The target is a bacterial ArsR family transcriptional regulator.

Its sequence: MPDSTDITAQSLQLFLSFARDAPNWSGEPLVCGLGAEGRGNLTQLKRAGLLRTFDYDGDTFVQFTPAGIELAAQHGITLRDTR

Our starting antibody Fv, numbered sequentially along each chain: VH: QVQLQQSGPRLVRPSQTLSLTCAISGDSVTKKYEYWNWIRQSPSRGLEWLGYTYYDSRWYNDYAVSVKSRITVNPDTSRNQFTLQLNSVTPEDTALYYCARSLLDLKIQYWGQGTLVTVSS VL: QSALTQPASVSGSPGQSITISCTGTSSNIGANNYVSWYQQHPDKAPKVLLYYVSKRLSGVSSRFSGSKSGNTASLTISGLQAEDQADYHCSSVARNSGFVFGGGTKLTVL

A model of the two together, with the target as the first chain:
Amino acid sequence: MPDSTDITAQSLQLFLSFARDAPNWSGEPLVCGLGAEGRGNLTQLKRAGLLRTFDYDGDTFVQFTPAGIELAAQHGITLRDTR
Amino acid sequence: QVQLQQSGPRLVRPSQTLSLTCAISGDSVTKKYEYWNWIRQSPSRGLEWLGYTYYDSRWYNDYAVSVKSRITVNPDTSRNQFTLQLNSVTPEDTALYYCARSLLDLKIQYWGQGTLVTVSS
Amino acid sequence: QSALTQPASVSGSPGQSITISCTGTSSNIGANNYVSWYQQHPDKAPKVLLYYVSKRLSGVSSRFSGSKSGNTASLTISGLQAEDQADYHCSSVARNSGFVFGGGTKLTVL
């Protein structure tokens, strides 16, 4: 199981920024404003199995995996499981 | 192109149920990532989101706390529409009611024409 | 008693820039970037201009721009034109409250 010790602090901060956006009942945060470092952090999160991305209508969104939902819960964030 | 066409009564008596219908053309009510909302507008309250329904492997609903005890939003896949039912109405429910499609909770881009509903004796 | 506070009215002359504020709390505007702005002409449904603070919907003029700082979001309209005369509504998303709106701002172009 991936956990926060397998990702950098910067990738964890990016993950938590998505997780804080998600508890509004939609659950699929927008990916916006990432530079090269942010894109690397996003790639690490995807490789760690914490989230996936999808494109829709010209925007990119995050969808959390079960492992991501667990990680968010470890940080006090309850995510909606809508897959 | 997506279009939302509203129908329903314009006058409702206090304590009755307000029922409105939003017919969808150009897309399916089950379209992934699209949420089907009801929003109302009055001079005293401005725009007020009431609730939505959406399909993602099953139907989900979320409702505004202010109306949660009285509201139901239902999809109808066979007619490609969704409905608002608001129970036990009072004059404070008098408003211009809109149905609308949003991309998740990101933006509310497609709106019906609006239905002015008066709740009065 | 709107969840978000906007000025009731703002006015400007053609060619000027104006800014409409939208103040919420740490539970909505301060919590996330799901801030949108809607333009509404008389007898018409609202039309989304901006979403996610500053992203413009396709076809919306670059004269419209958005920002936020802390709990306050702002819509700026530069090069004001007569057709900009309308009501403007801000919205945010709040945990367990869904979409929340400001009370609206009537923009008058003099």

Every structure and binding outcome here is a computed estimate, and none has been measured.

## Variant 1

Our first pair of swaps, heavy D105S + light N32S, is predicted to be neutral for binding. Heavy Asp105 rests against target Ser26, which the smaller serine only brushes, while light Ser32 sits closer to target Asp21 than the asparagine does. These small changes may cancel out. The starting design remains our reference, the best design so far.

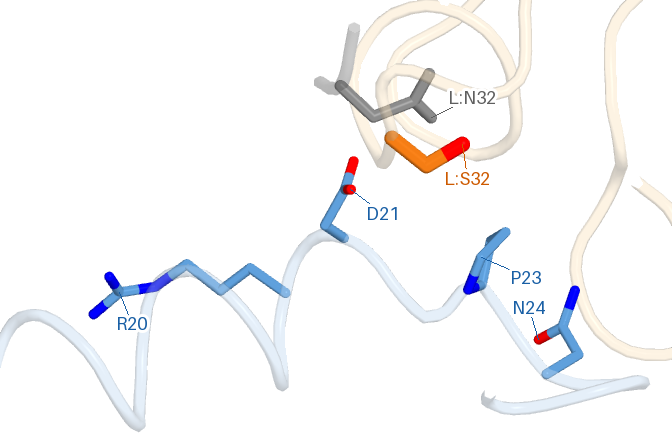
Light N32S near target Asp21 and Asn24, with the old side chain gray, the new one orange and target residues blue. Throughout, dashed lines are the polar contacts of just the one model drawn; the discussion ignores those that don't recur across predictions.

## Variant 2

We compare light N32R + N96D with the reference, and predicted binding is better. Where light Asn32 only grazes the target, arginine lies against target Asp21 and Pro23 and hydrogen-bonds to the Ala22 backbone. The backbone of light Asn33 also gains a bond to target Asp21. A long, positive side chain plausibly suits this acidic spot. Light position 96 hardly makes contact either way, but we cannot separate the two swaps. Both go forward.

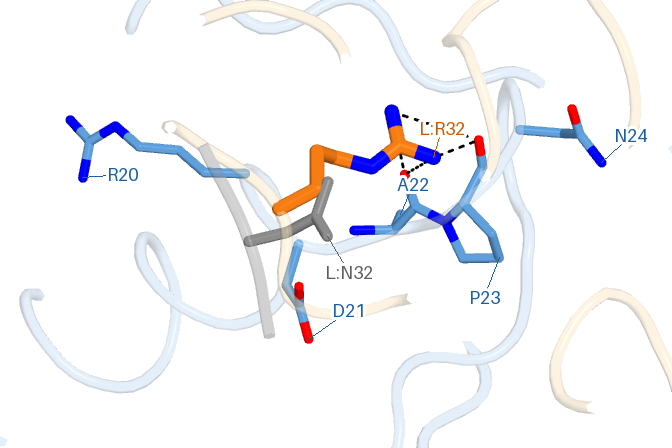
Light N32R beside target Asp21, Ala22 and Pro23.

## Variant 3

With heavy L104F + light R32I, the antibody is expected to associate about as readily as the reference. Heavy Phe104 keeps the leucine's contact with target Phe61 and also reaches Glu28. Light Ile32 gives up the arginine's close fit and hydrogen bond. A gain may be offsetting a loss, and we keep neither swap.

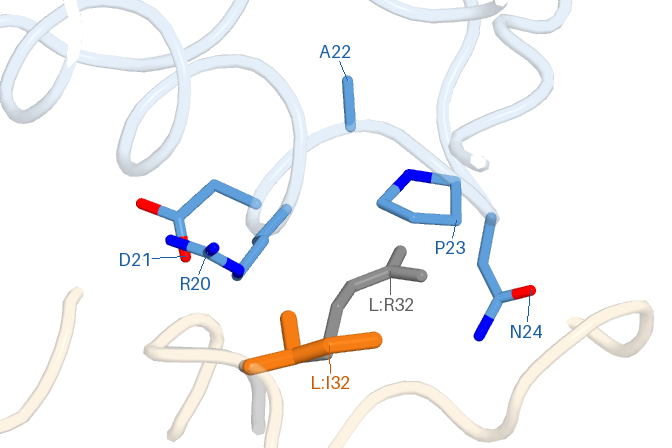
Light R32I with target Arg20 through Asn24.

## Variant 4

For heavy K32R + light R32G, modelled binding deteriorates. Heavy position 32 only skims target Tyr56, whether it is lysine or arginine. The clearer change is on the light chain, where glycine has no side chain to lay against target Asp21 and Pro23 or bond to Ala22. That loss probably contributes.

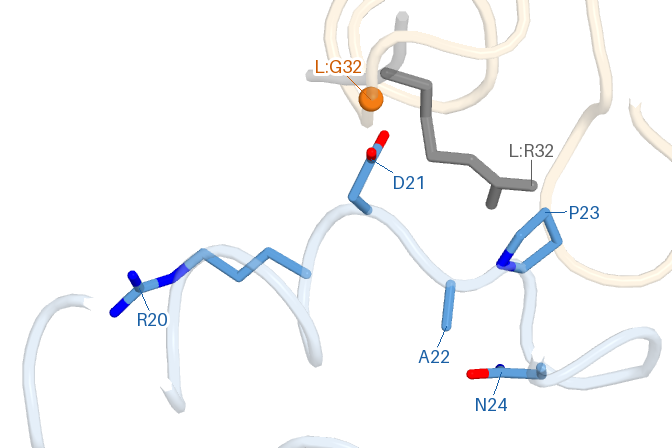
Light R32G near target Asp21, Ala22 and Pro23.

## Variant 5

Light N33G + G98R is computed to be unfavorable for binding. Light Arg98 reaches the target where glycine does not, hydrogen-bonding to the backbone of Pro23, Asn24 and Trp25. But the antibody shifts, light position 33 loses its bond to target Asp21, and light Arg32 loses its bond to target Ala22. The new bonds apparently do not make up for the old ones.

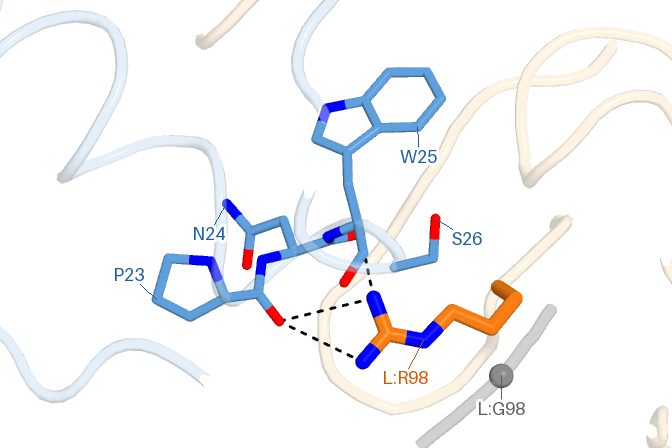
Light G98R alongside target Pro23 through Ser26.

## Variant 6

Set against the reference, heavy L103F has far worse predicted binding. This leucine, in the third heavy binding loop, nestles among target Tyr56, Asp57 and Phe61. A rigid ring may be too bulky there, but the variant cannot be placed reliably on the target, so we have no new contacts to check that idea against.

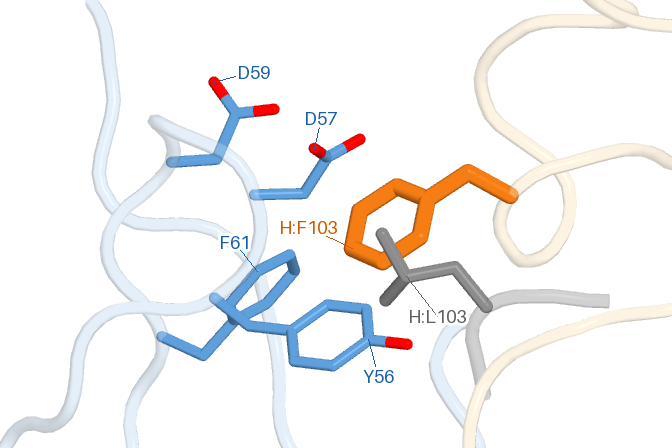
Heavy L103F with target Tyr56, Asp57, Asp59 and Phe61.

## Variant 7

The light R32G + F99L variant is predicted to associate far less readily than the reference. Glycine again removes the arginine's hold on target Asp21 through Pro23, and nearby light Tyr34 lets go of target Pro23 and the Leu30 backbone. Light position 99 has no lasting contact before or after, so any part it plays is presumably indirect.

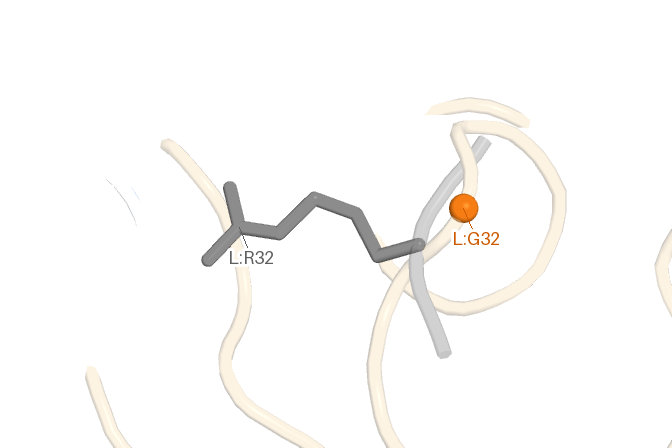
Light R32G, with the old binder laid onto the new pose and no target residue near enough to draw.

## Variant 8

With heavy L104E, expected binding falls sharply. The leucine lies against target Phe61, a natural pairing of two hydrophobic groups. Glutamate instead meets target Trp25 and brings its negative charge close to Glu28. The antibody shifts, and although heavy Asp56 gains a salt bridge to target Arg80, repulsion and lost hydrophobic contact likely outweigh it.

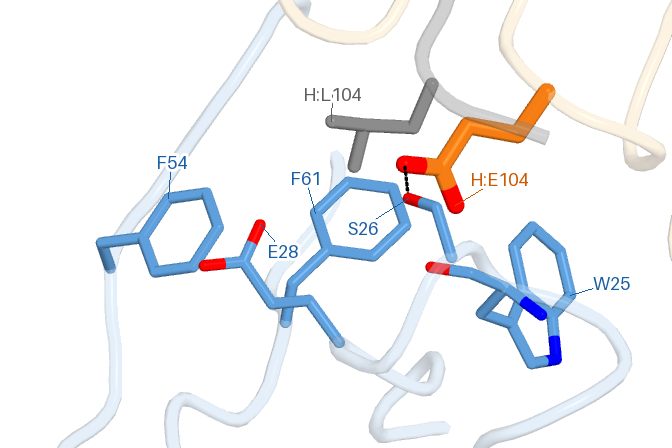
Heavy L104E among target Trp25, Glu28 and Phe61.

## Variant 9

Heavy D105R is predicted to be strongly unfavorable. In the reference, the aspartate sits against target Pro23, whereas arginine only grazes Pro23 and Asn24. The antibody moves, and light Arg32 and Asn33 lose their hydrogen bonds to the target. The long side chain seems hard to accommodate without disturbing the light chain's grip.

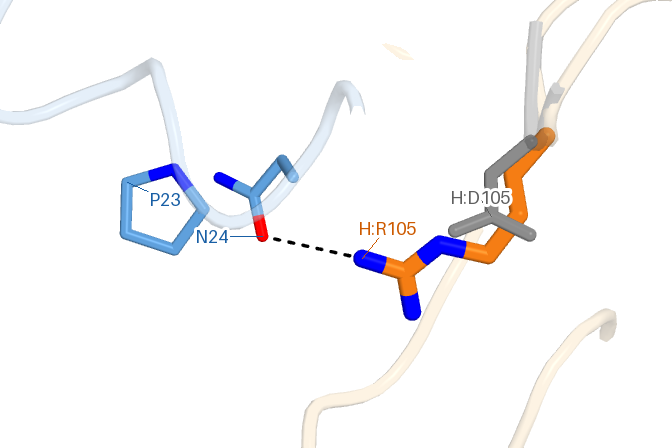
Heavy D105R near target Pro23 and Asn24, with the old binder laid onto the new pose.

## Variant 10

When we compare heavy K32W with the reference, its computed binding is far worse. Both lysine and tryptophan merely brush target Tyr56, so the local contacts do not explain this. Farther away, light Arg32 and Asn33 again lose their hydrogen bonds, which suggests an indirect effect.

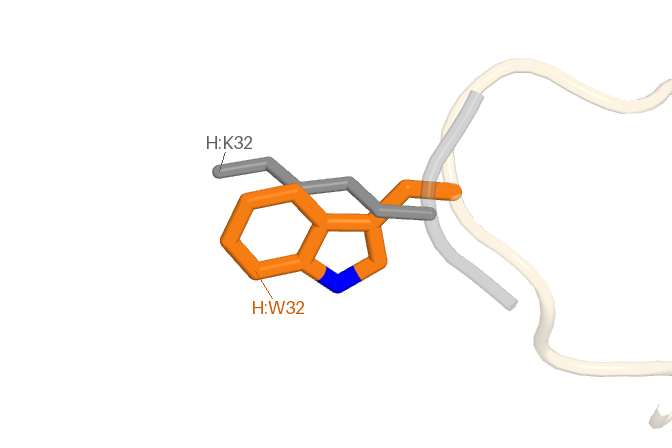
Heavy K32W, with no target residue close enough to draw.

## Variant 11

The heavy L106G variant is expected to associate more readily than the reference. Heavy Leu106 rests on target Phe61, while glycine makes only faint contact with target Trp25. Around it, though, the interface rearranges. Heavy Leu104 gains a backbone hydrogen bond to target Trp25 and contact with Phe54, and heavy Tyr54 bonds to target Arg80. In exchange, heavy Glu34 and Leu103 loosen from target Tyr56.

Removing the side chain probably gives the loop room or flexibility to settle differently. This swap joins the reference.

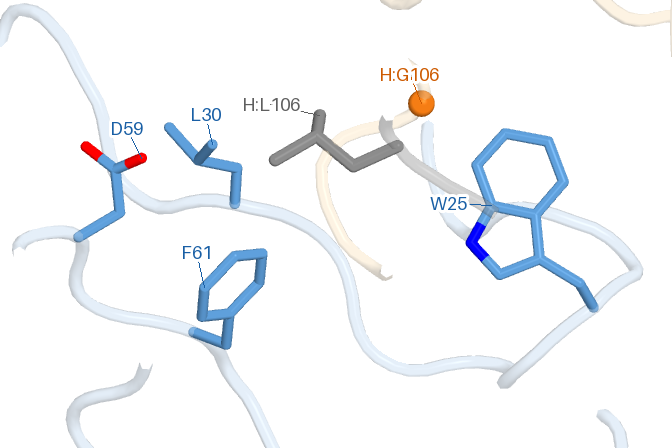
Heavy L106G with target Trp25, Leu30 and Phe61.

## Variant 12

For heavy Y35N + light Y52L, predicted binding deteriorates badly. Heavy Tyr35 lies against target Trp25, which asparagine scarcely reaches. Light Tyr52 hydrogen-bonds to target Asp21 and the Leu30 backbone while covering Leu30 and Cys32. Leucine, with no ring or hydroxyl, keeps only the nonpolar contact with target Leu30. Either lost tyrosine could be responsible.

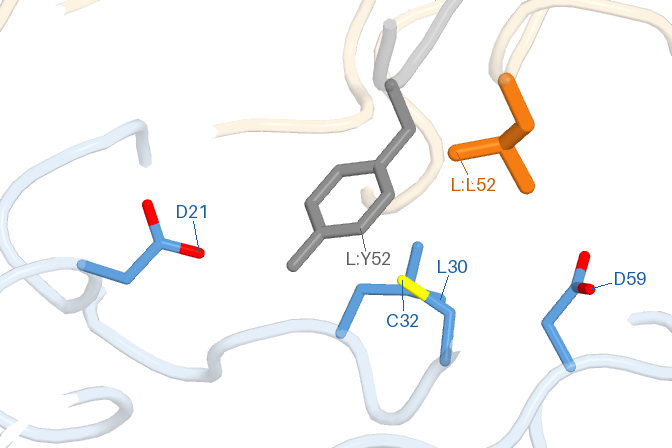
Light Y52L beside target Asp21, Leu30 and Cys32.

## Variant 13

Heavy Y35G + D105W is modelled as highly unfavorable. Glycine removes the ring that heavy position 35 sets against target Trp25. Heavy Asp105, which in this reference touches target Phe61 near Asp57 and Asp59, becomes a tryptophan touching both Phe61 and Trp25. Meanwhile heavy Leu104 loses its bond to target Trp25 and its contact with Phe54. One aromatic ring does not appear to stand in for another placed elsewhere.

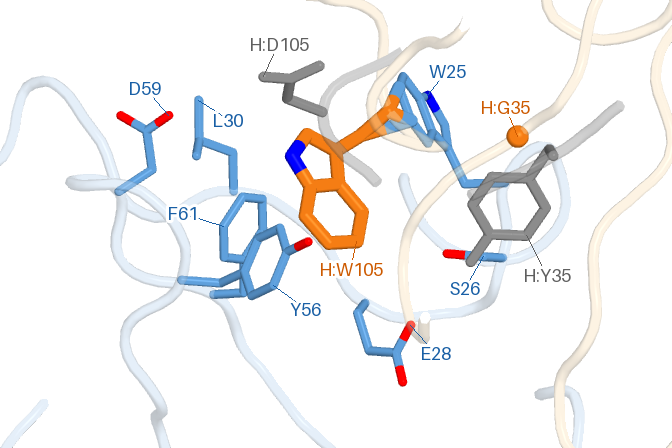
Heavy Y35G + D105W around target Trp25, Tyr56 and Phe61.

## Variant 14

Next to the reference, heavy L103I + D105I is predicted to bind far worse. Heavy Ile103 fits against target Tyr56, Asp57 and Phe61, more closely than the leucine now does, and heavy position 105 trades target Phe61 for Trp25. Yet heavy Tyr35 and Leu104 lose their hold on target Trp25, and heavy Tyr54 loses target Arg80. The added hydrophobic contact seems to displace a better arrangement.

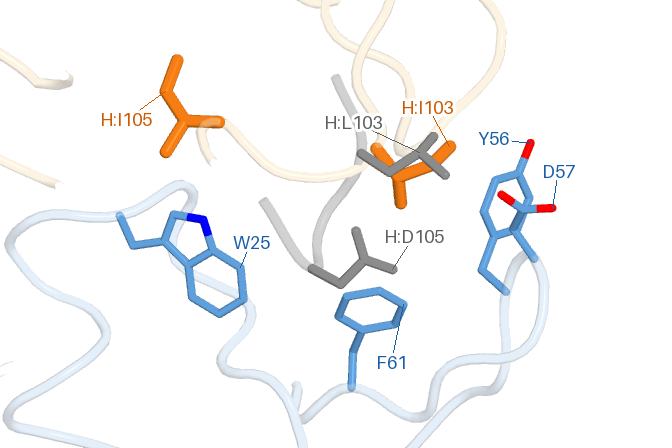
Heavy L103I + D105I with target Trp25, Tyr56, Asp57 and Phe61, the old binder laid onto the new pose.

## Variant 15

With heavy Y33H + D105I, the antibody is expected to associate much less readily. Histidine preserves the tyrosine's hydrogen bond to target Glu28 and its contacts with Phe54 and Tyr56. Heavy Ile105 still touches target Phe61 and removes a negative charge from an acidic neighborhood. But heavy Leu104 loses target Trp25, Phe54 and Tyr56. Bulk at heavy position 105 is a recurring suspect, though isoleucine is not tested alone.

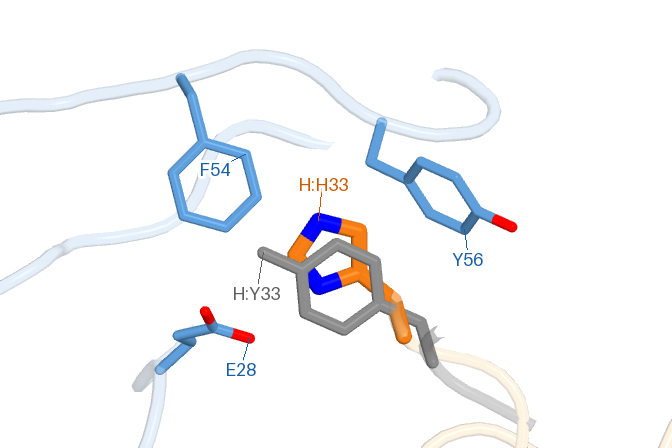
Heavy Y33H beside target Glu28, Phe54 and Tyr56.

## Variant 16

For light A31E + Y52L, computed binding drops steeply. Light Leu52 touches target Leu30 and Asp59, but again lacks the tyrosine's hydrogen bonds. Light position 31 stays at the fringe, where glutamate may be unwelcome beside target Asp21. Heavy Tyr35 and Tyr52 also come away from target Trp25. Both variants carrying light Y52L fare badly, which implicates that swap without isolating it.

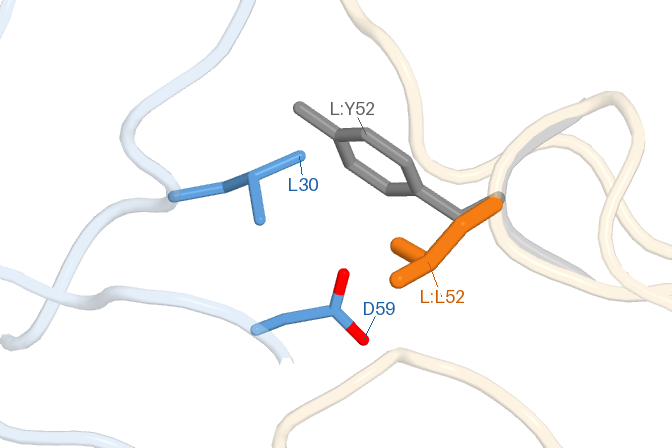
Light Y52L near target Leu30 and Asp59, with the old binder laid onto the new pose.

## Variant 17

Heavy D105S + light F99Y is predicted to be favorable for binding. Serine keeps the contact with target Phe61 and removes the negative charge beside target Asp57 and Asp59, without adding bulk. Light Tyr99 rests on target Trp25 just as the phenylalanine now does, and light Tyr51 settles against target Asp59.

Recall that heavy D105S is also part of our first, neutral variant. There the aspartate sits by target Ser26, so there may be little repulsion to relieve. The new tyrosine could also contribute here, and both swaps go forward.

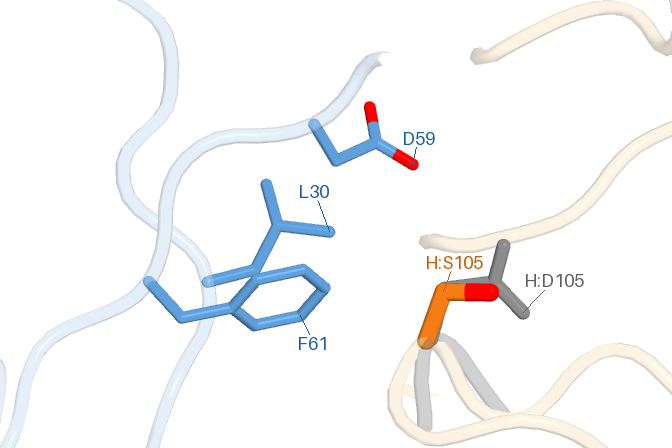
Heavy D105S with target Leu30, Asp59 and Phe61.

## Variant 18

Compared with this new reference, heavy L104G has far worse modelled binding. The backbone hydrogen bond to target Trp25 survives, but the leucine's contacts with target Phe54, Tyr56 and Phe61 vanish. Heavy Tyr54 also loses its bonds to target Trp25 and Arg80. As a lone swap, this is good evidence that the aromatic patch needs a hydrophobic side chain to cover it.

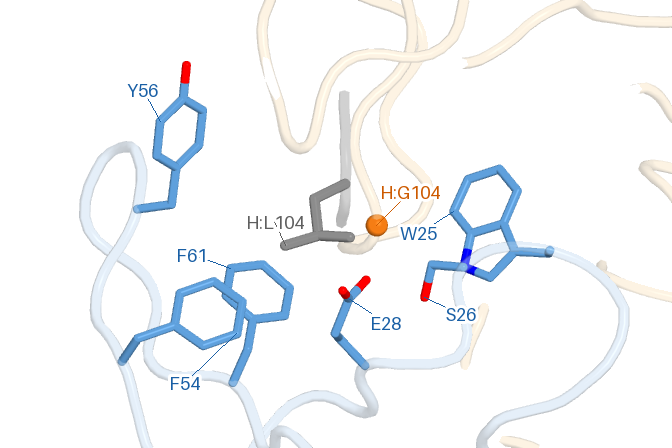
Heavy L104G among target Trp25, Phe54, Tyr56 and Phe61.

## The design and its target

Our best design is variant 17, carrying heavy D105S + L106G and light N32R + N96D + F99Y. It is predicted to bind far better than the start, and its interface is modelled with confidence.

Its sequence: VH: QVQLQQSGPRLVRPSQTLSLTCAISGDSVTKKYEYWNWIRQSPSRGLEWLGYTYYDSRWYNDYAVSVKSRITVNPDTSRNQFTLQLNSVTPEDTALYYCARSLLSGKIQYWGQGTLVTVSS VL: QSALTQPASVSGSPGQSITISCTGTSSNIGARNYVSWYQQHPDKAPKVLLYYVSKRLSGVSSRFSGSKSGNTASLTISGLQAEDQADYHCSSVARDSGYVFGGGTKLTVL

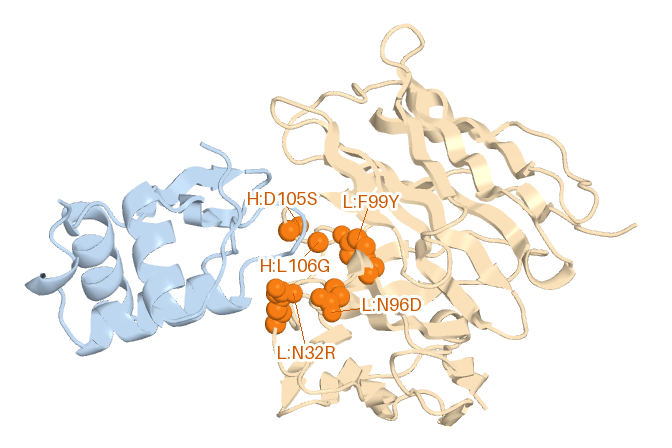
The whole final complex, with the target pale blue, the binder pale orange and side chains that differ from the start as orange spheres.

So what does this target want? The predictions favor covering its Phe54, Tyr56 and Phe61 with a hydrophobic side chain at heavy position 104, leucine or possibly phenylalanine, with heavy Tyr33 alongside. They favor small, uncharged neighbors: serine at heavy 105 and glycine at heavy 106. They also favor surrounding target Trp25 with aromatic rings, here heavy Tyr35, Tyr52 and Tyr54 and light Tyr34 and Tyr99.

For the polar contacts, the favored design uses light Arg32, Asn33 and Tyr52 to hold the region around target Asp21. Heavy Lys107 and light Lys55 pair with target Asp57 and Asp59, though no swap tests those salt bridges.

The predictions argue against glutamate or glycine at heavy 104, large side chains at heavy 105, phenylalanine at heavy 103 and tryptophan at heavy 32. Paired swaps also caution against glycine at light 32 and against losing heavy Tyr35 or light Tyr52. Overall, they favor new contacts that leave the hold on target Asp21, Trp25 and the aromatic patch in place.